Interviewer: The target is a SIMPL domain-containing protein from Arachnia propionica.

Target sequence: MEIRVEGEAERELPPEVAVLHVNLEVEGTHRERVVRSLGVLSREFAEALTPLEPSAITAWSLEPVQVHAWTTGRRGGTTRCSASARGTITFHDLQALADFCLAWAEREGVELEGTSWELTPETEERLETELLTDAVHRARRRAEIMAAASGAEVTSCRELSDHWRDSPGMKGEPLMAVAAASLRKRSDVAPEARPEDIRRAVTVHAVFEAR

Starting binder: RKKKKLIFIIQEILEYFRLQIKYSINDEDAIKEFNEFLSKVRKKIKKKKDDPDPEDIKKLIKKVTKIFKDYKKKNK

Backbone model:
Amino acid sequence: MEIRVEGEAERELPPEVAVLHVNLEVEGTHRERVVRSLGVLSREFAEALTPLEPSAITAWSLEPVQVHAWTTGRRGGTTRCSASARGTITFHDLQALADFCLAWAEREGVELEGTSWELTPETEERLETELLTDAVHRARRRAEIMAAASGAEVTSCRELSDHWRDSPGMKGEPLMAVAAASLRKRSDVAPEARPEDIRRAVTVHAVFEAR
Amino acid sequence: RKKKKLIFIIQEILEYFRLQIKYSINDEDAIKEFNEFLSKVRKKIKKKKDDPDPEDIKKLIKKVTKIFKDYKKKNK
């Protein structure tokens, strides 16, 4: 006979790292000067971060430069342009995060966009393995109970599938994106992104053969 | 405006310590005592929201970090 069951497993952990989001932006009237100035700022940014690896940060990056131009005022008004690069910095040392933010918050051309609080990739892999294993074991135990009550024994597993319900909040959306959106909306509204426990949850659907 | 974003990030760091203490020790009275200390630090930083002194904030975060480590040692 076939026995169709579910097994669930979940875990909560505190965040392990903070990902700081920044935007480097230079504005002016001449495209080449604006791009060159952003290049200087980007090099200063990289030079400040290099000594922090690996003791305080695990990684950092800057996206490719984006350039925009527009005209202000009436027809025949002044042409404006900007160059920008979005960056991320992954801190595992929170004193270093604070020190960096204090040093760079008022630097012209630098905007701190917020933090996302995450698990390391290593922990994510370990949790995935542990939770899938636990969920399958729970599904099998259920099938064994049902088989025994029916005068049968589980002989094999025929089908497995998994479904994940992760927090914070929206599946597939990094906490970072939510925090950045909240910061952009603002004049005076309370912060909406805060570090909170990270929940990982899986449901395994299983079909067992019993005889 | 930039100062407000800085203060927001510093408050997030303090909230991280609030999360961490409950995973680090089992003494409910000690957790409550540490969280009361954090509350005082959070209020002190909020009062300076429009004119934060970077050195004062740096000292406060360093103090919080040290006190957190002391609670972990005492209650391990």
């Amino acid at each position: 006979m076939e026995i169709r069951v579910e097994g669930e497993a979940e875990r909560e952990l505190p965040p392990e790292v903070a990902v700081l989001h920044v935007n480097l932006e230079v504005e002016g009237t001449h495209r080449e000067r604006v791009v060159r100035s952003l290049g200087v700022l980007s090099r200063e940014f990289a030079e400040a971060l290099t000594p922090l690896e690996p003791s305080a940060i695990t990684a950092w990056s800057l996206e490719p430069v984006q350039v925009h131009a527009w005209t202000t005022g009436r027809r025949g008004g002044t042409t404006r342009c900007s160059a920008s690069a979005r960056g991320t910095i992954t801190f595992h040392d929170l004193q270093a995060l604070a020190d960096f933010c204090l040093a760079w918050a008022e630097r012209e051309g630098v905007e701190l966009e917020g933090t996302s609080w995450e698990l390391t990739p290593e922990t994510e892999e370990r949790l995935e393995t542990e939770l899938l294993t636990d969920a399958v074991h729970r599904a099998r135990r259920r099938a064994e109970i049902m088989a025994a009550a029916s005068g049968a024994e589980v002989t094999s597993c025929r089908e497995l599938s998994d479904h994940w319900r992760d927090s914070p909040g929206m599946k597939g959306e990094p906490l970072m994106a939510v925090a950045a959106a909240s910061l952009r909306k603002r004049s005076d509204v309370a912060p909406e992104a805060r570090p909170e426990d990270i929940r990982r949850a899986v449901t395994v659907h299983a079909v067992f053969e019993a005889r | 405006r930039k100062k407000k974003k800085l203060i927001f990030i510093i408050q997030e760091i303090l909230e991280y310590f609030r999360l961490q203490i409950k995973y680090s020790i089992n003494d409910e009275d000690a957790i409550k005592e540490f969280n009361e200390f954090l509350s005082k630090v959070r209020k002190k930083i909020k009062k300076k929201k429009d004119d934060p002194d970077p050195e004062d904030i740096k000292k406060l975060i360093k103090k919080v970090t040290k006190i957190f480590k002391d609670y972990k040692k005492k209650n391990k």

Designer: Every structure and every change in binding here is a computed prediction, unconfirmed by measurement.

Interviewer: For the first step, is Glu12Leu/Ile13Leu/Lys22Ala in the binder a neutral change?

Designer: No, it's predicted to be very detrimental, and the binder can't be placed reliably. In the starting design, its first helix uses Glu12 to hydrogen-bond to target Thr115, Ile13 to cover target Leu94, Leu97 and Ala98, and Lys22 to form a salt bridge with target Asp197. Both polar links become impossible, but no single mutation can be blamed. The start remains the current lead.

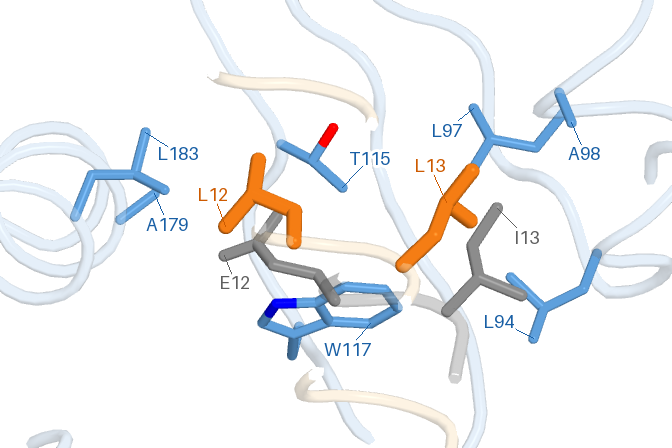
Glu12Leu and Ile13Leu near target Leu94, Leu97, Thr115 and Trp117, with old side chains gray, new ones orange and target residues blue. The close-ups each come from a single predicted structure, whose polar contacts are dashed; a bond that most other predictions lack is treated as absent in the text.

Interviewer: Does the Lys58Leu variant bind more or less avidly than the current lead?

Designer: Less avidly, by prediction. On the binder's third helix, Lys58 only grazes target Gln95, Asp99 and Leu102. Leucine settles against target Ala98, Asp99 and Leu102, while binder Lys3 loses target Glu106. A greasy group beside the acidic Asp99 may be a poor trade.

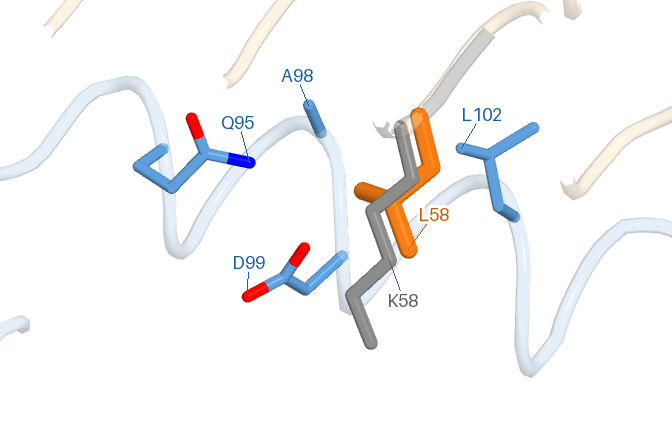
Lys58Leu with target Gln95, Ala98, Asp99 and Leu102.

Interviewer: What about Lys4Phe/Gln20Met/Ile61Leu? Worth it?

Designer: Probably not; binding is predicted to fall. Binder position 4 has no lasting contact either way. Met20 still meets target Pro14 but lacks glutamine's hydrogen bond to the Pro15 backbone, and Leu61 only brushes target Gln95 and Ala98, where isoleucine sat snugly. Either loss could contribute.

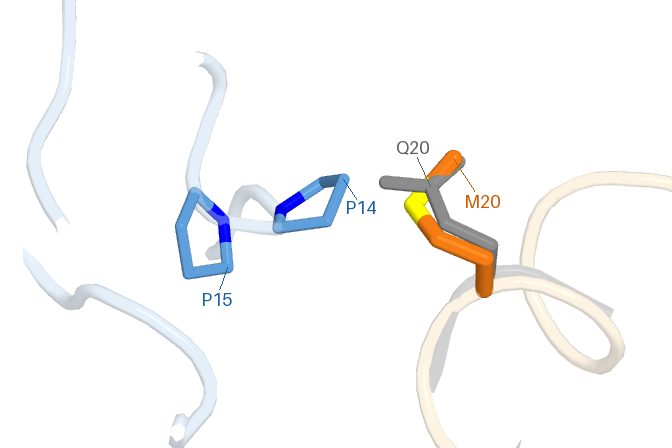
Gln20Met beside target Pro14 and Pro15.

Interviewer: In what direction, if any, would Pro54Tyr move binding?

Designer: Sharply downward, with no dependable binding mode predicted. Pro54, in the third helix, lightly touches target Leu102. Perhaps a large ring won't fit there, or the helix benefits from proline's rigidity.

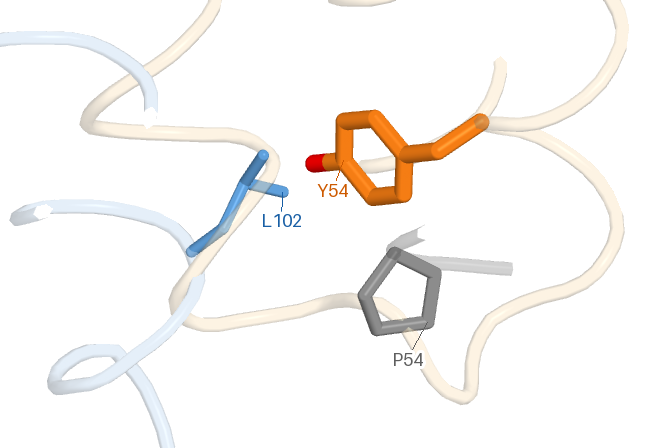
Pro54Tyr laid onto the earlier design's pose, beside target Leu102.

Interviewer: Does Glu12Ala/Glu15Leu/Ile57Pro weaken binding?

Designer: Yes, severely in the prediction, which finds no convincing complex. Binder Glu12 and Glu15 had rested on target Pro195, and Ile57 on target Leu102. Proline could also disrupt the third helix, though its effect isn't isolated.

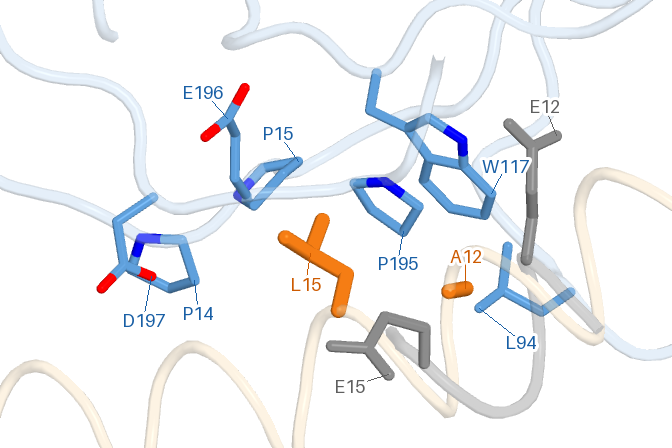
Glu12Ala and Glu15Leu laid onto the earlier design's pose, near target Trp117 and Pro195.

Interviewer: Is Glu12Asn neutral for binding?

Designer: No, it's predicted to be beneficial. Binder Glu12 hydrogen-bonded to target Thr115 and lay against Trp117 and Pro195. Asparagine gives up that bond and sits against the target loop at Arg194 and Pro195. A shorter, uncharged but still polar side chain may be easier to bury here. This becomes the current lead, so later steps carry Asn12.

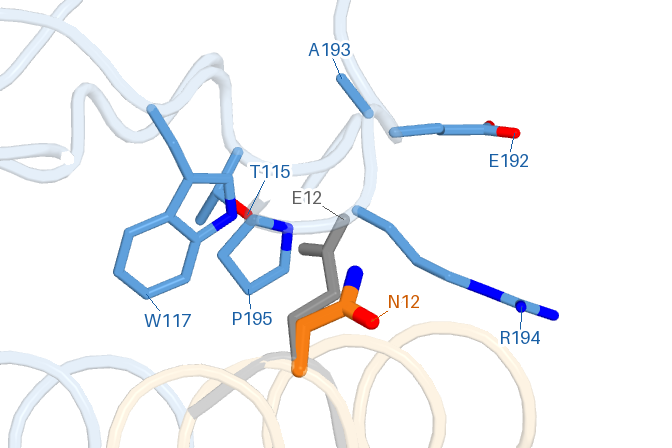
Glu12Asn among target Thr115, Trp117, Arg194 and Pro195.

Interviewer: Would Ile10Gln/Ile13Met/Gln20Leu bind more or less tightly?

Designer: Far less tightly, the model suggests. Gln10 lets go of target Ala98, Met13 keeps Leu97 and Ala98 but loses Leu94, and Leu20 leaves the target's Pro14 and Pro15. The binder shifts, and its Leu6 and Ile9 lose target Leu102 and Leu112, respectively. Together, the mutations seem to unseat the first helix's hydrophobic face.

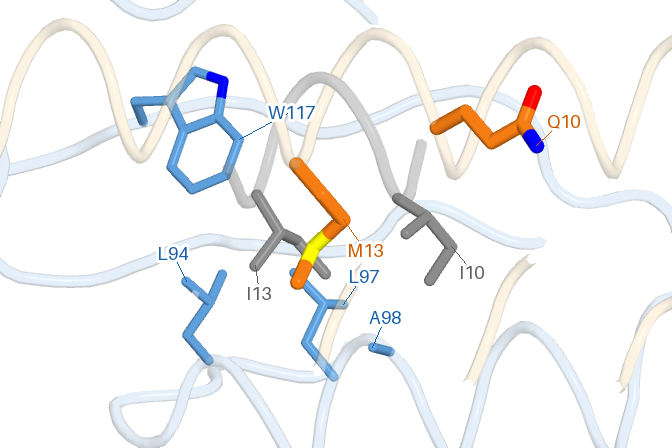
Ile13Met and Ile10Gln facing target Leu94, Leu97 and Ala98.

Interviewer: Is Leu6Trp/Gln20Ser/Pro54Leu worth making?

Designer: Probably not; a large loss is predicted, with no trustworthy placement. Binder Leu6 had nestled among target Cys101, Leu102 and Ala105, where tryptophan may be too big. But Gln20's link to the target backbone and Pro54's contact with Leu102 are also at stake.

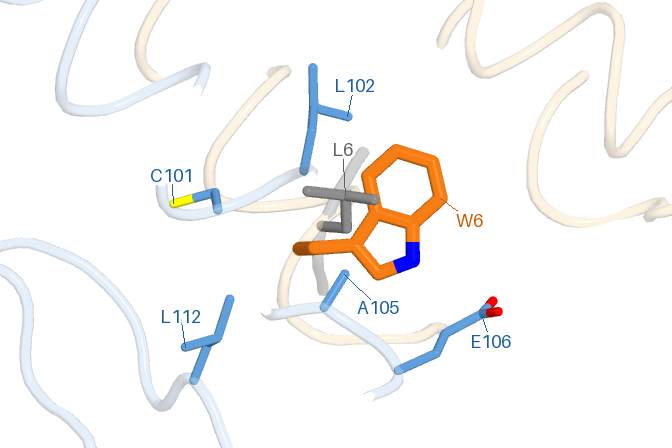
Leu6Trp near target Cys101, Leu102 and Ala105.

Interviewer: Which way, if any, does Leu6Tyr/Leu19Ile/Tyr23Asp move binding?

Designer: Steeply down in the prediction, and the docking is uncertain. Another bulky ring replaces binder Leu6, and a branched isoleucine replaces Leu19, which touched target Pro15 and Glu196. Tyr23 hydrogen-bonded to target Asp197, which an aspartate might repel. Any of these could be responsible.

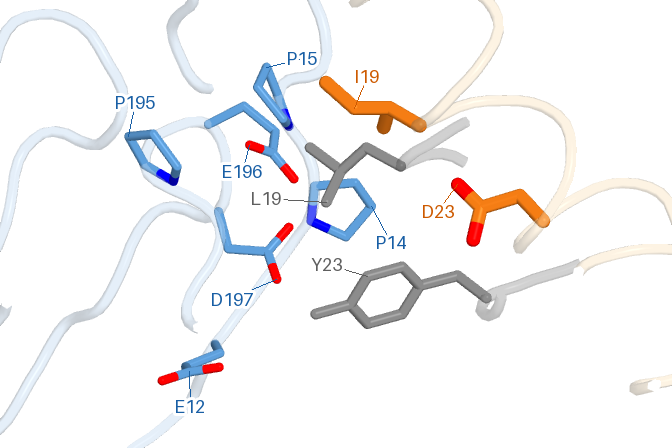
Leu19Ile and Tyr23Asp near target Pro14, Pro15, Glu196 and Asp197.

Interviewer: Does Phe8Asn/Leu19Tyr/Tyr23Asn weaken binding?

Designer: No, predicted binding looks unaffected. Asn8 has only a faint hold on target Glu192, and Asn23 on Pro14. Tyr19, however, lies against target Pro14 and Pro15 and takes over the hydrogen bond to Asp197, so a tyrosine one helical turn earlier may compensate. Binder Thr65 also gains a hydrogen bond to target Gln95, while Gln20 loses its bond to Pro15. The current lead stays.

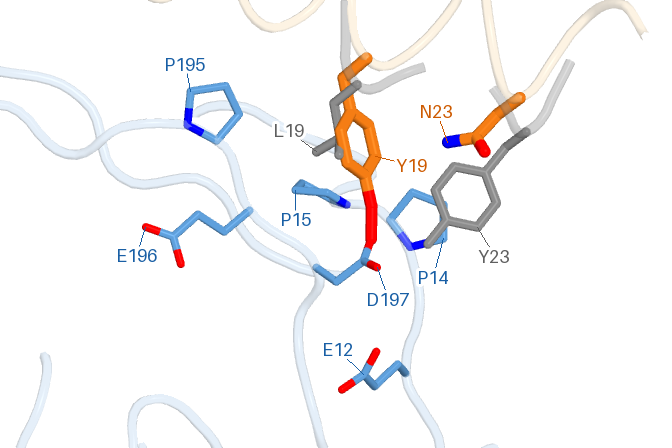
Leu19Tyr and Tyr23Asn with target Pro14, Pro15 and Asp197.

Interviewer: Is Ile57Phe a neutral swap?

Designer: No, it's predicted to be strongly detrimental. Both side chains meet target Leu102. Elsewhere, binder Lys5 loses target Glu113 and Lys58 loses Asp99, while Ile9 gains Thr115. Those small changes don't explain so large a drop, although the ring may crowd the binder's helices.

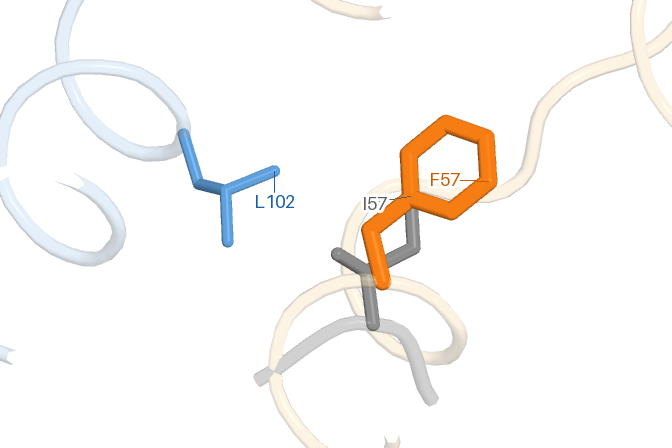
Ile57Phe beside target Leu102.

Interviewer: Does the Arg1Gln variant bind more or less avidly?

Designer: About equally, by prediction. Neither residue at the binder's tip holds on to the target. Binder Lys5 slips off target Leu112 at no apparent cost, and the mutation isn't kept.

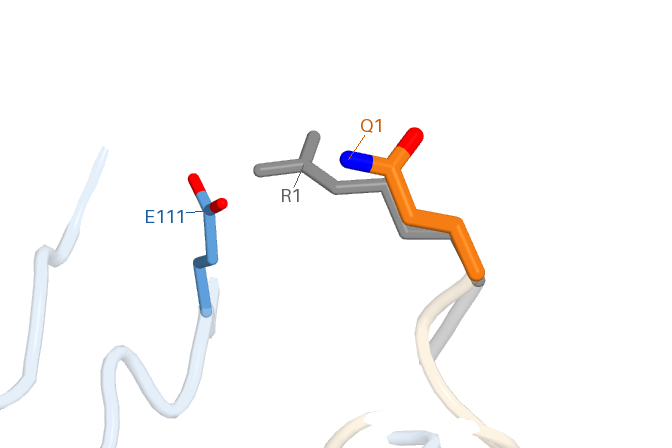
Arg1Gln with target Glu111.

Interviewer: And Arg1Leu, is that worthwhile?

Designer: Not for binding; no change is expected. Leucine finds no lasting partner either, so this end seems indifferent to charged, polar or greasy side chains. Arg1 stays.

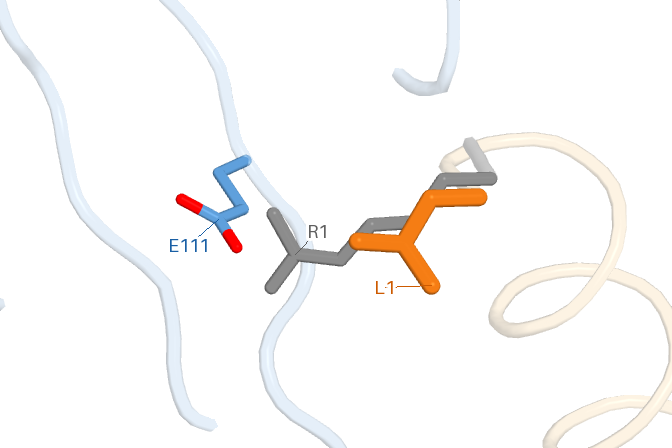
Arg1Leu with target Glu111.

Interviewer: Where would Asn12Phe take binding, if anywhere?

Designer: Far downward, with no credible arrangement predicted. Binder Asn12 was tucked against target Arg194 and Pro195, and a rigid, nonpolar ring probably fits badly there. The earlier leucine and alanine variants also fared poorly, though both came with other mutations.

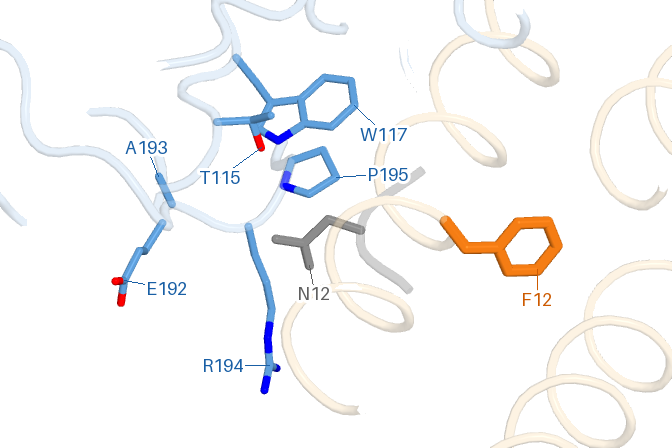
Asn12Phe laid onto the earlier design's pose, near target Trp117, Arg194 and Pro195.

Interviewer: Does Tyr16Phe/Gln20Asn/Lys58Ser weaken binding?

Designer: No, it's predicted to strengthen it. Binder Phe16 keeps target Pro15, Leu94 and Trp117, trading Pro195 for Glu16. Asn20 preserves the hydrogen bond to the Pro15 backbone. Where Lys58 merely leaned on target Asp99, Ser58 hydrogen-bonds to it and, through a backbone bond, to Gln95. Binder Tyr23 also reaches target Glu12 and Leu13. A small polar residue at 58 would fit the earlier leucine result, but the credit can't be divided. All three mutations enter the current lead.

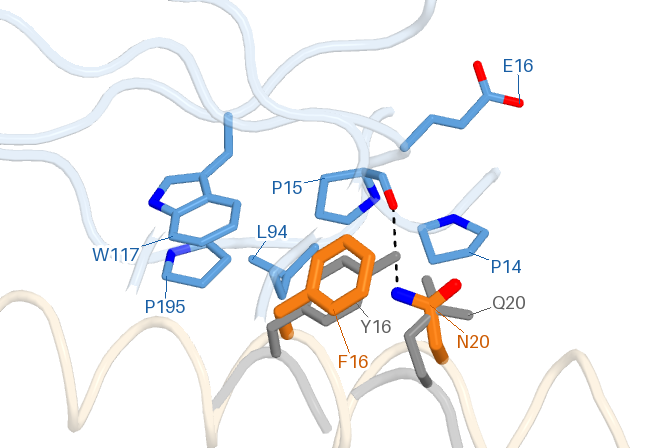
Tyr16Phe and Gln20Asn among target Pro14, Pro15, Leu94 and Trp117.

Interviewer: Is Phe16Met neutral as far as binding goes?

Designer: Yes, about neutral in the prediction. Methionine covers the same target Pro15, Leu94 and Trp117, suggesting that hydrophobic bulk matters more than a ring. Binder Asn20 loses its bond to the target backbone and Lys5 its salt bridge with target Glu192, so neither looks essential. Phe16 is retained.

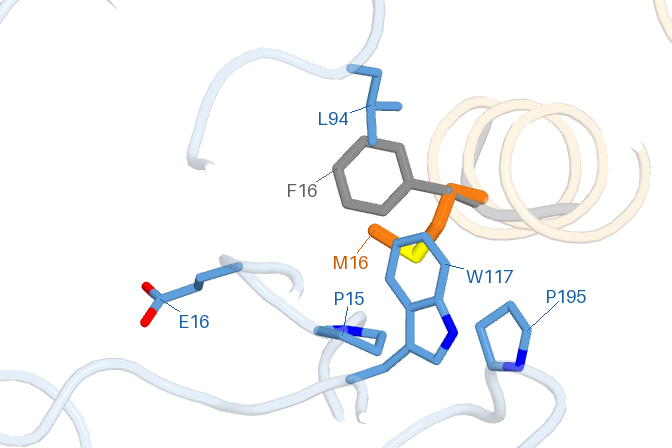
Phe16Met with target Pro15, Leu94, Trp117 and Pro195.

Interviewer: Would Leu6Gly/Phe8Val/Ile10Lys bind more or less tightly?

Designer: Much less tightly, according to the model, which can't settle on a complex. Glycine removes the side chain that met target Cys101, Leu102 and Ala105, and tends to loosen helices. Valine shortens the residue that touched target Glu192, and lysine brings charge toward Ala98. All could contribute.

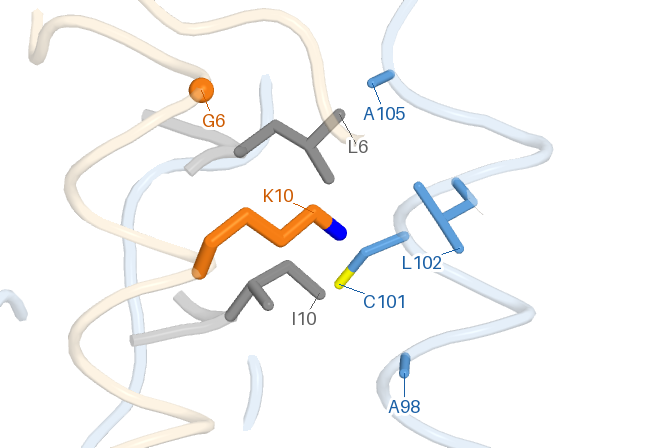
Leu6Gly and Ile10Lys laid onto the earlier design's pose, facing target Ala98, Cys101, Leu102 and Ala105.

Interviewer: How about Ile13Pro? Worth it?

Designer: Probably not; predicted binding falls a long way. Proline still touches target Leu94 and Ala98 but loses Leu97. The binder shifts, pulling its Leu6 off target Leu102 and its Lys5 off Leu112 and Glu192. Proline lacks the backbone hydrogen a helix needs, so it probably distorts the main binding helix.

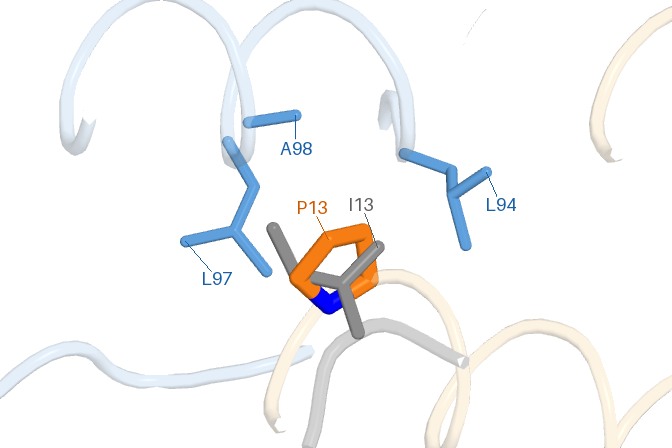
Ile13Pro with target Leu94, Leu97 and Ala98, the old binder laid onto the new pose.

Interviewer: Which design comes out best overall?

Designer: The one carrying Glu12Asn/Tyr16Phe/Gln20Asn/Lys58Ser. It's predicted to bind far better than the start, with a confidently modelled interface.

Final binder: RKKKKLIFIIQNILEFFRLNIKYSINDEDAIKEFNEFLSKVRKKIKKKKDDPDPEDISKLIKKVTKIFKDYKKKNK

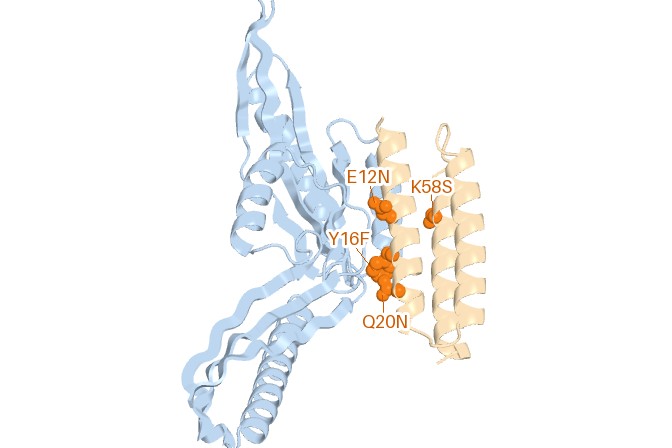
The whole final complex, with the target pale blue, the binder pale orange and side chains that differ from the start as orange spheres.

Interviewer: So what does this target want from a binder?

Designer: The predictions favor an unbroken helix laying Leu6, Ile9, Ile10 and Ile13 along the target's hydrophobic surface from Leu94 to Ala105 and neighboring Leu112. Binder position 16 takes a large hydrophobic residue, phenylalanine or methionine, against target Pro15, Leu94 and Trp117. Position 12 does best with compact, neutral asparagine beside target Pro195.

Around that core, they favor polar partners: an amide at binder position 20 near the target's Pro15 backbone, and Lys22 plus a tyrosine at 23, or possibly 19, for target Asp197. On the third helix, binder Pro54 and Ile57 suit target Leu102, Ile61 suits Gln95 and Ala98, and Ser58 suits Asp99, though serine appears only alongside other mutations. Position 1 is tolerant.

They disfavor aromatic rings at binder positions 12, 54 and 57, leucine at 58 and proline at 13. On weaker evidence from combined mutations, also avoid very large or very small residues at 6 and polar ones at 10.